Sequence changes in a minibinder against a Flavobacterium DUF6265 domain-containing protein

The target was a DUF6265 domain-containing protein from Flavobacterium: MKSHKLPLVIALVLACLASCKNNSSEKKFDKLEKLNWLVGNWEQKLPDGTLKETWTKQNDSTFSGDSYFITPKDTVHFESIKLTQRAEELTYNATVVGQNNDEPVQFKLTSDADNTFAFENPAHDYPQKITYKKINGTSLVATISGKQQGKPTSESYAMTKK

The starting minibinder was: MIDEETKEIFRRKARELKRKLEEKGIDLEDVRQFGLLLRMKDGSKRILPFNREALEDEETFPKAVFGGSYTEEEVEENLKKAEDFEIVVMQQRR

Backbone model:
């Protein structure tokens, strides 16, 4: 009785150690990974040019976004964005040329249900909310919203992946 | 504050843009955002988005650009560094 119980206890300890080594690091960036579909080139054609938004994967924890207004004569970069996950927090860090002394404004992910990713900063003047909604594999709607001088305001940008 | 000469230039360019949209059969109600496309004194280009309301009357110019995430002071500082500007369509709903 004593001798075969000792080998069983040792085997159970080894099995637990092997199980404890399993896979926790592979789930580090699962909130950002839900946005893998965003990587690529998105555009909206307009009468005076094309609005382009380009998303690239910088590394496992960070996507970079860049927004351009493109005419026959000009390519005008007006916004850069970092989507970064650290621990359980995903942030949208936007820098708009000529705004906020060219310093980033941070929005935090508050919802990722129903293919809709909402980022909020209640302290920001406007917008307080940025939403990316996946319509399908080649269509999205980005929305900025909030109170603008006390008035509820919302603007939406329909873009197609190219 | 933005001077009256600059406001008058904006109003003239806004009227010209409205006429061009009408000639193309584009309903102003279907255009939500416009941009001030600035040619900067240093040779660079910038674009400041603003909402349709600034094209509807003279009193909305600073508010519409302010509502596009720029403060009135930020618009003024950008305009002081610019040689000229154009008004472009930046968003069309449908």
């Amino acid at each position: 009785m004593k001798s075969h119980k000792l080998p069983l206890v040792i085997a159970l300890v080894l099995a637990c150690l092997a199980s404890c080594k399993n896979n926790s690091s592979e789930k580090k960036f699962d909130k950002l990974e839900k946005l893998n579909w965003l990587v690529g080139n998105w555009e909206q054609k307009l009468p005076d040019g094309t609005l382009k938004e380009t998303w690239t994967k910088q590394n496992d924890s960070t996507f970079s976004g860049d927004s351009y207004f493109i005419t026959p004569k000009d390519t005008v970069h007006f916004e850069s964005i970092k989507l970064t996950q650290r621990a359980e927090e995903l942030t949208y860090n936007a820098t708009v040329v000529g705004q906020n002394n060219d310093e980033p404004v941070q929005f935090k992910l508050t919802s990722d249900a129903d293919n809709t990713f909402a980022f909020e900063n209640p302290a920001h003047d406007y917008p307080q909310k940025i939403t990316y909604k996946k319509i399908n594999g080649t269509s999205l709607v980005a929305t900025i919203s909030g109170k603008q001088q006390g008035k509820p305001t919302s603007e939406s940008y329909a873009m197609t992946k190219k | 504050m933005i001077d009256e000469e600059t406001k008058e230039i904006f109003r003239r360019k806004a009227r010209e843009l409205k006429r061009k949209l009408e000639e193309k059969g584009i309903d102003l109600e279907d255009v939500r955002q416009f941009g001030l496309l600035l040619r900067m004194k240093d040779g660079s280009k910038r674009i400041l988005p603003f909402n349709r309301e600034a094209l509807e009357d003279e009193e909305t110019f600073p508010k519409a650009v302010f509502g596009g995430s720029y403060t009135e002071e930020e618009v003024e500082e950008n305009l002081k560094k610019a040689e000229d500007f154009e008004i472009v369509v930046m968003q069309q709903r449908r």

All structures and shifts in binding described here were computed, and none was measured.

1. The first round made the change M90A in strand 3 of the starting design, where the methionine lay against target F69 and F78. The variant ranked far lower and was dropped. It could not be placed reliably on the target, perhaps because alanine was too short to cover the two aromatic rings.

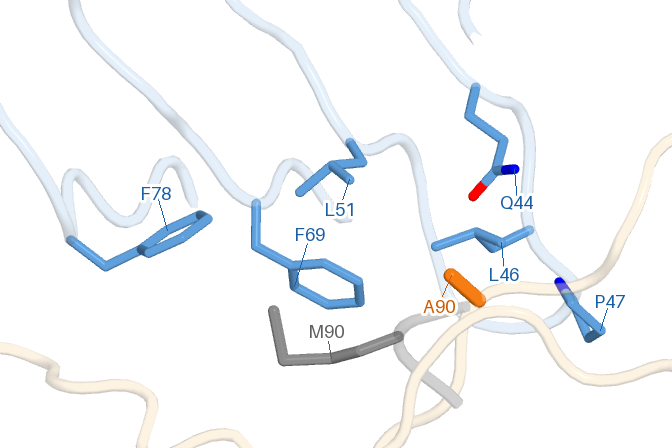
M90A is overlaid on the parent's pose, with the old side chain gray, the new one orange, and target residues including F69 and F78 blue. Throughout, dashed lines are the polar contacts of just the one model drawn; the text goes by what most predictions agree on, which may be fewer bonds.

2. R32H and E74L were made together. Binder R32 in strand 1 had formed a salt bridge with target E155, while E74 in helix 4 had touched target Q99 and hydrogen-bonded to the N100 backbone. The pair was predicted to impair binding and was not kept. H32 still touched E155 and L74 met target G98, but both polar links were gone, as were the hydrogen bonds from binder Q33 to target Y157 and from binder Y70 to the target V97 backbone. These combined losses probably accounted for the decline.

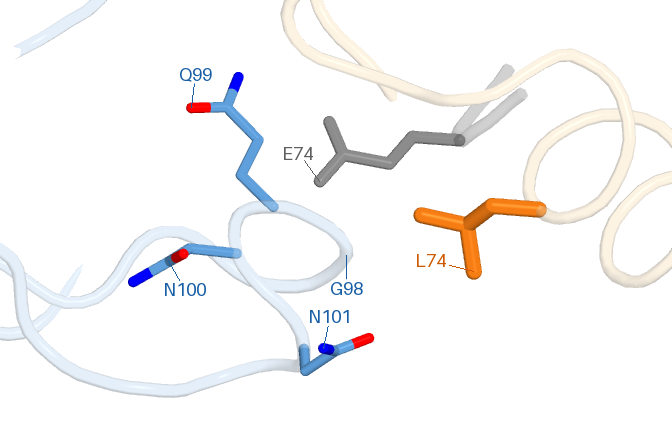
E74L is shown beside target G98, Q99 and N100.

3. M90W put tryptophan in place of the binder methionine that rested on target F69 and F78. A large reduction in affinity was expected, so the parent stood. No dependable bound arrangement emerged, which suggested that the site could not accommodate a bulky, rigid ring in place of a flexible chain.

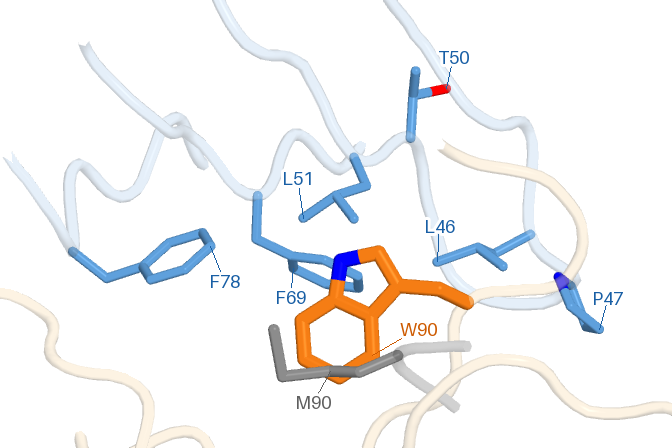
M90W is overlaid on the parent's pose near target L51, F69 and F78.

4. This round combined Q33D in strand 1 with R46L in strand 2. The glutamine had hydrogen-bonded to target Y157, and the arginine had leaned on target V97. The variant ranked much worse and was discarded. L46 still met V97, but D33 sat near the like charge of target E155, and binder R32 lost its bridge to that residue. Binder M90 also left target F78. Repulsion and these losses may have outweighed new contacts from binder L37 to target D74 and V76, and a salt bridge from binder R39 to D74.

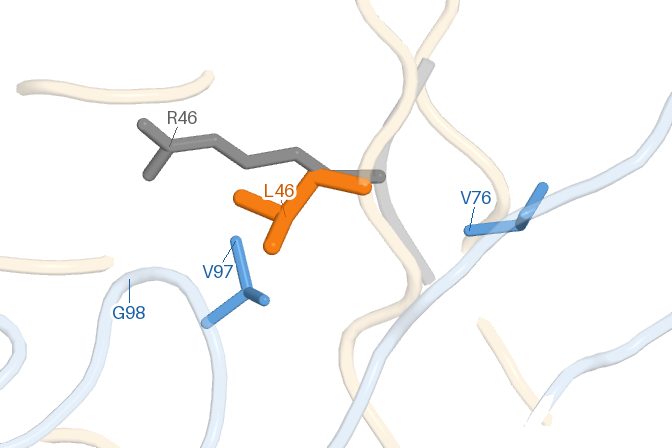
R46L appears with target V76, V97 and G98.

5. V89I and Q91L both altered strand 3. Binder V89 had touched target P47 and bonded through its backbone to target D48, while Q91 had lain against target Y157 and hydrogen-bonded to the S156 backbone. Binding was predicted to be severely impaired, and the parent was retained. I89 preserved the valine's contacts and L91 still reached Y157, but the S156 bond disappeared, along with that from binder Q33 to Y157. The loss of a polar group at position 91 was a plausible cause, though it was not tested alone.

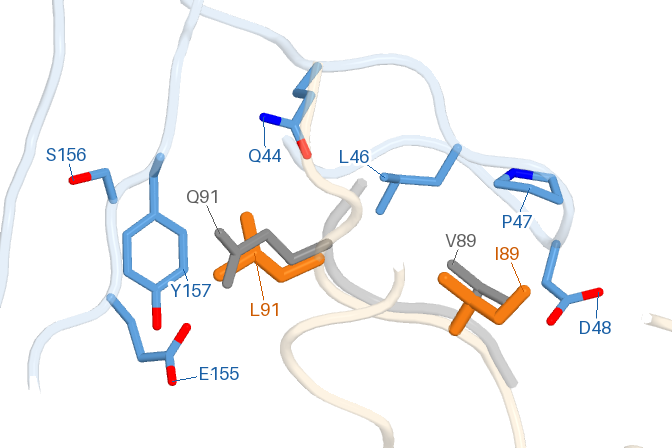
V89I and Q91L are drawn with target P47, D48, S156 and Y157.

6. L37I was paired with Q91N. Binder L37 in strand 1 had only grazed target D74 and V76, whereas Q91 had engaged target S156 and Y157. This design ranked higher and became the parent. I37 settled against target F69, and N91 kept the glutamine's contacts while adding hydrogen bonds to target Q44 and E155. Binder Q33 also gained contact with E155. The shorter amide may have fitted this polar patch better, and the isoleucine may have extended the hydrophobic contact, but their contributions could not be separated.

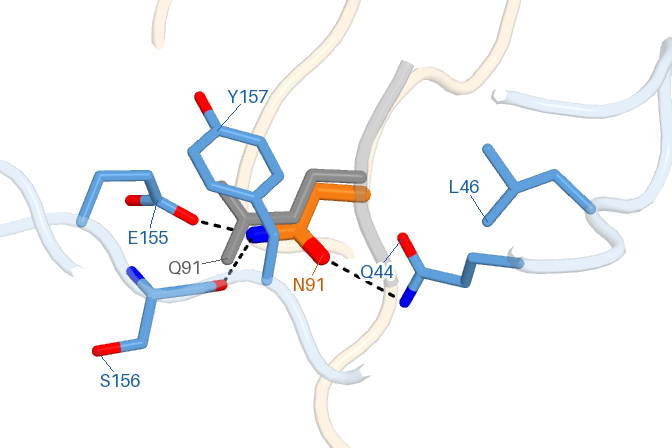
Q91N is shown among target Q44, E155, S156 and Y157.

7. N91R and R93N changed the binder asparagine that contacted target Q44, E155, S156 and Y157, and a loop arginine with no lasting partner on the target. Together they were expected to reduce affinity, and neither was kept. R91 formed a salt bridge with E155 and held on to S156 and Y157. However, binder positions 91 and 92 both lost their hydrogen bonds to Q44, and binder Q33 left E155. The charge pair apparently did not make up for the network around the small amide.

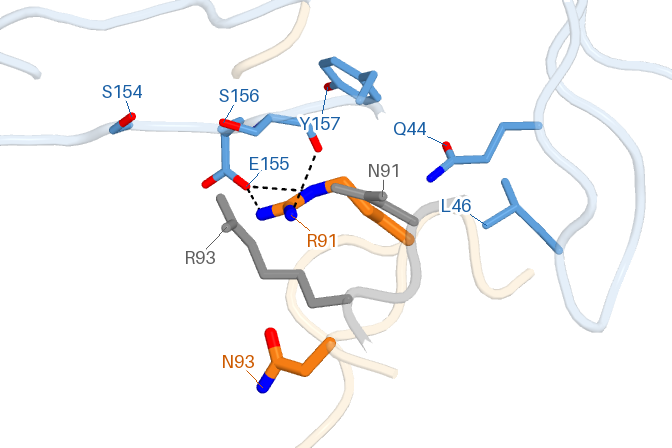
N91R and R93N appear with target Q44, E155, S156 and Y157.

8. L17K replaced a leucine in helix 1 that had made only glancing contact with target D48. The change was predicted to improve binding and was carried forward. K17 formed a salt bridge with D48, and another appeared between binder R39 and target D74, although the binder Q92 backbone lost its bond to target Q44. Giving the acidic loop residue a positive partner was the likely benefit.

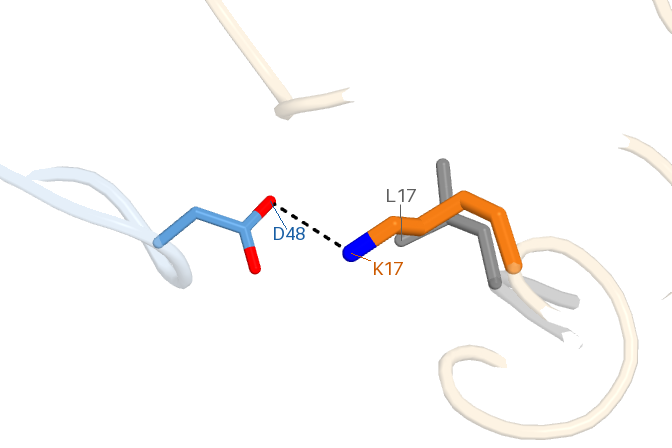
L17K is drawn beside target D48.

9. I87K introduced lysine in strand 3, where the isoleucine had scarcely reached target D48. The variant ranked far below the parent and was set aside. Its placement on the target was uncertain, so contacts offered no explanation. The isoleucine may have been supporting the binder's own fold.

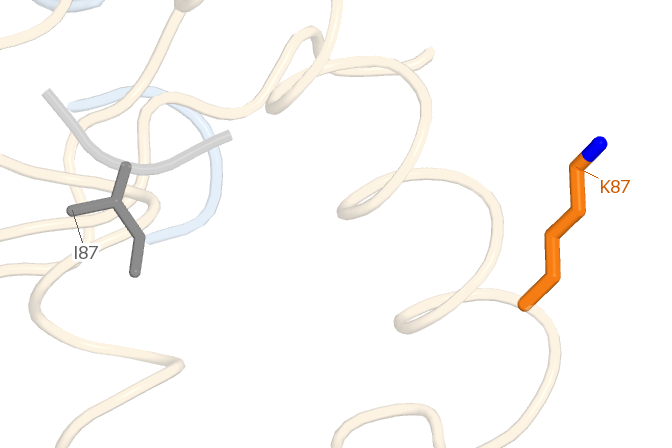
I87K is overlaid on the parent's pose, with no target residue near enough to draw.

10. Q92L altered a strand 3 glutamine that rested against target P47. The ranking hardly moved, and the parent was kept. Leucine made the same contact, suggesting that the proline needed no amide as its neighbour.

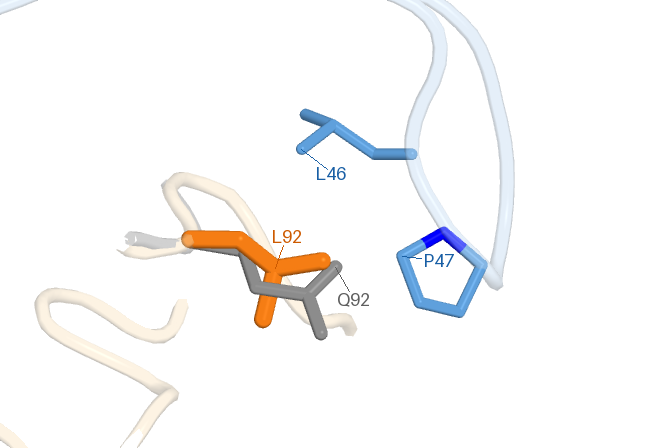
Q92L is shown with target L46 and P47.

11. I26V shortened a binder loop residue that also touched target P47. Affinity was expected to stay about the same, and the change was not adopted. Valine made no persistent contact with the target, so this interaction probably contributed little.

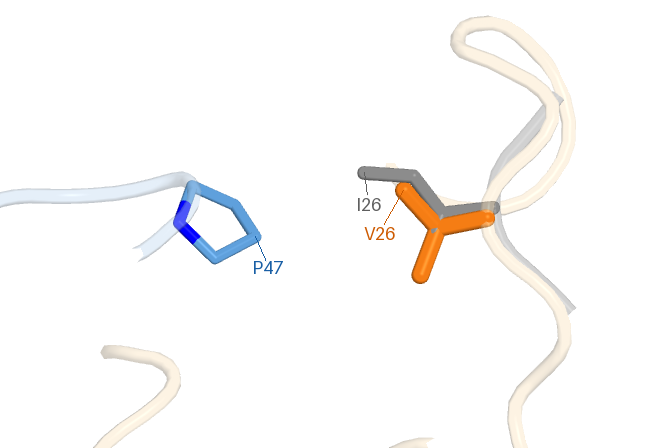
I26V appears with target P47.

12. I47D was tried with F66T. Binder I47 in strand 2 had nestled against target F69, V76 and F78, while F66 in helix 3 had no regular contact with the target. The pair ranked far worse and was rejected. D47 touched only F78, and T66 stayed clear of the target. Binder E86 gained a salt bridge to target K73, but binder R39 lost its bridge to target D74, and binder N78 its bond to the target G98 backbone. A carboxylate on the hydrophobic patch was probably costly, although F66T might also have disturbed the fold.

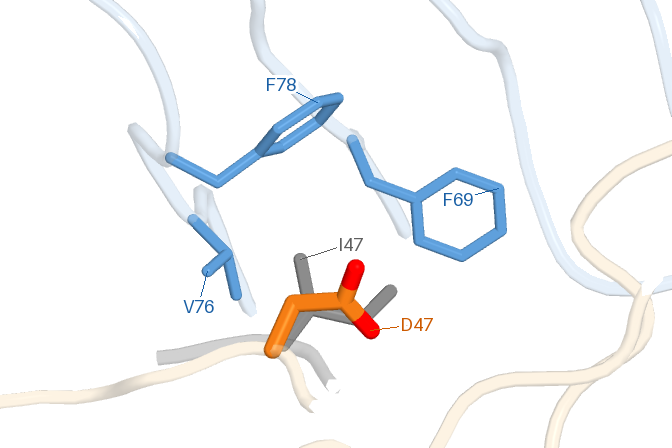
I47D is drawn with target F69, V76 and F78.

13. This round joined K45Y to M90I. Binder K45 in strand 2 had lain along target D74 and V76, forming a salt bridge with the former, and M90 had spanned target F69 and F78. The changes were predicted to impair binding greatly and were dropped. Y45 kept both neighbours, with a hydrogen bond replacing the bridge, while I90 reached only F69. Binder R39, Y70 and N78 lost links to target D74, V96 and G98, respectively. A poor fit of the branched side chain would agree with the earlier changes at position 90, but the tyrosine may have shared responsibility.

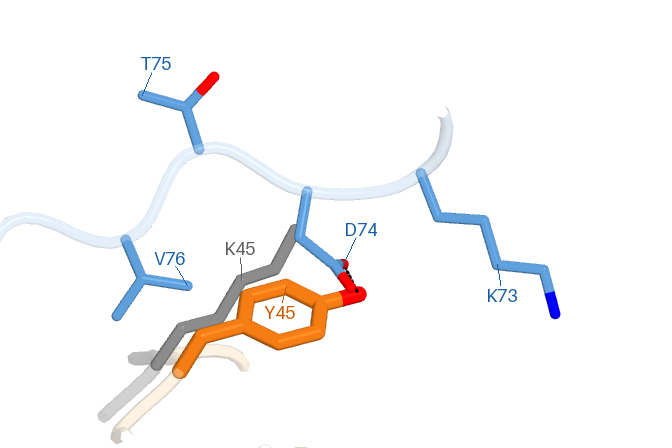
K45Y is shown alongside target K73, D74, T75 and V76.

14. G67I added a side chain in helix 3, where glycine had just brushed target Q148. The variant ranked about level with the parent, which remained in place. I67 only skimmed target Y126 and Q148, and binder R46 gained contact with target G98. The added bulk seemed to bury too little surface to matter.

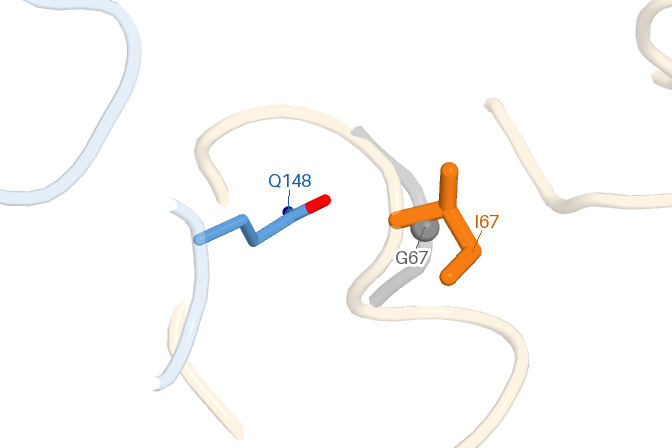
G67I appears near target Q148.

15. K45I replaced the binder lysine that touched target V76 and paired with target D74. Little effect on binding was predicted, and lysine was retained. Isoleucine lay against both residues without a salt bridge, implying that nonpolar contact could suffice here.

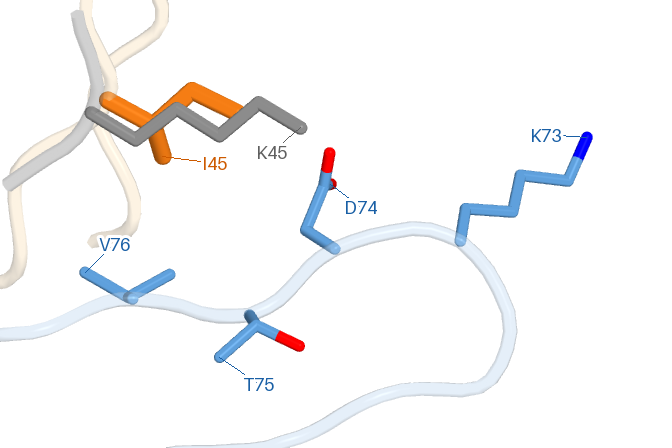
K45I is drawn with target K73, D74, T75 and V76.

16. R32D reversed the charge of the strand 1 residue that bridged to target E155. The ranking was essentially unchanged, as was the choice of parent. D32 had no stable contact with the target, and binder N91 lost its hydrogen bond to E155. These links may have been worth little, as is common for polar pairs exposed to water.

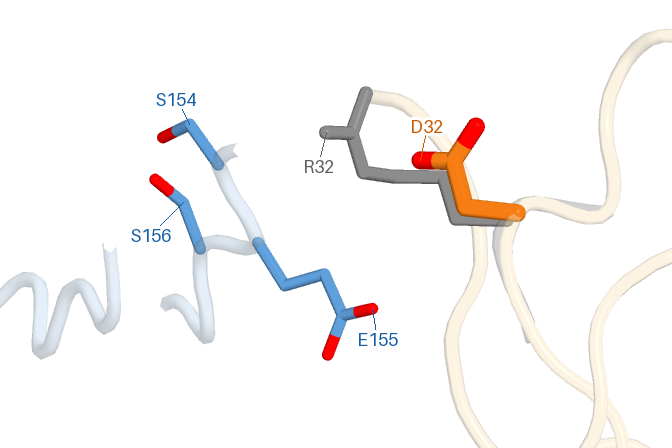
R32D is shown with target S154, E155 and S156.

17. K45Y was combined with E74Q. The binder lysine had contacted target D74 and V76, and the glutamate target Q99 and the N100 backbone. The design ranked lower and was not pursued. Y45 again hydrogen-bonded to target D74, but binder Q74 disengaged. Binder R39 lost its salt bridge, and binder Y70 its contacts with target V96 and G98. A looser hold on this stretch of the target was a likely cause. Either change could have contributed, since the R39 and V96 losses accompanied both variants containing Y45.

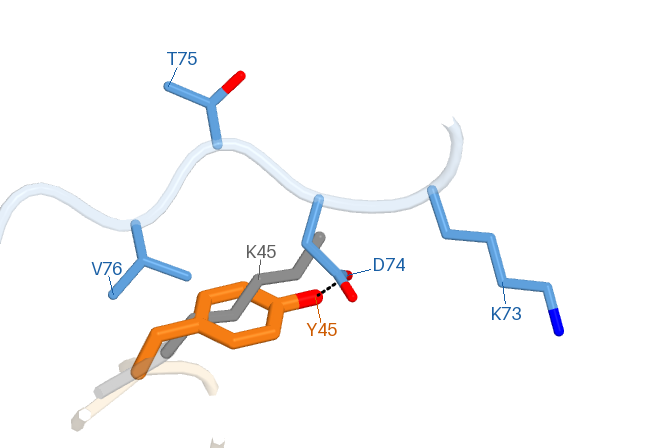
K45Y appears beside target K73, D74, T75 and V76.

18. G68S and Y70F fell in the same binder loop. G68 had lightly touched target Y126 and Q148, while Y70 had covered target V96, G98 and Q99 and hydrogen-bonded to the V97 backbone. The pair was expected to enhance affinity, and both changes were kept. The S68 backbone bonded to Q148, and F70 retained the ring contacts without the V97 bond. Serine may have steadied the loop, and the tyrosine hydroxyl appeared dispensable in this setting, but neither change was isolated.

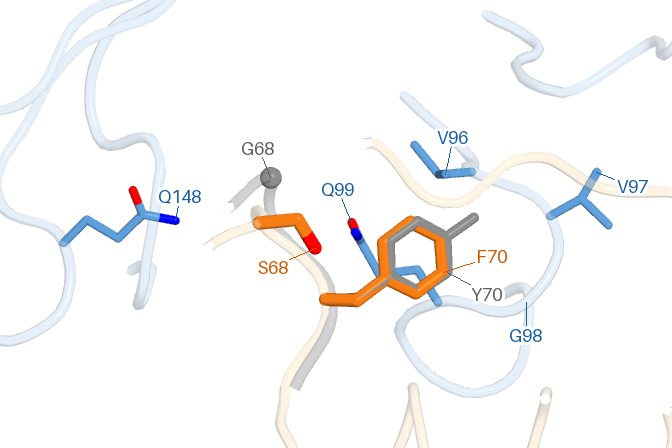
G68S and Y70F are drawn with target V96, V97, G98, Q99 and Q148.

The best design carried L17K, L37I, G68S, Y70F and Q91N, had a confidently predicted interface, and ranked far higher than the start: MIDEETKEIFRRKAREKKRKLEEKGIDLEDVRQFGLILRMKDGSKRILPFNREALEDEETFPKAVFGSSFTEEEVEENLKKAEDFEIVVMNQRR

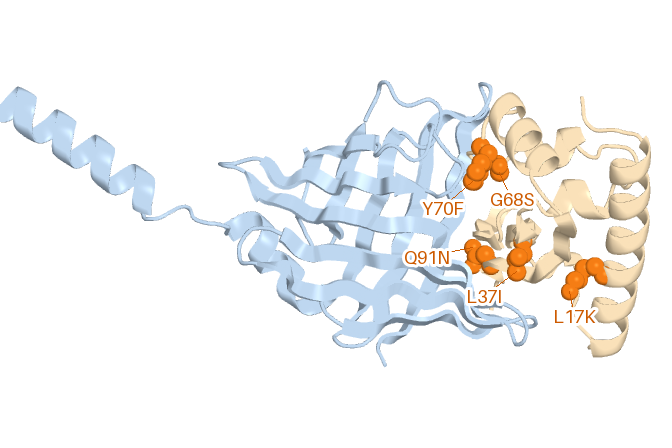
The final complex is shown with the target pale blue, the binder pale orange, and side chains that differ from the start as orange spheres.

The predictions favored a binder that covered target F69, V76 and F78 with hydrophobic side chains, chiefly M90 and I47, supported by I37 and V88. Around this centre they favored a positive residue at binder position 17 for target D48, and a small amide at 91 for target Q44, E155 and S156. Serine at 68 and phenylalanine at 70 suited target Q148 and the V96 to Q99 stretch, with binder Q33 and E74 retained for their hydrogen bonds. Among these preferences, only those at 17 and 90 rested on single changes.

Binder positions 26, 32, 67 and 92 tolerated the changes tried, and 45 accepted isoleucine. The predictions disfavored replacing M90 or putting lysine at 87. With less certainty, because the changes came in pairs, they also argued against aspartate at 33 or 47, tyrosine at 45, and leucine or arginine at 91.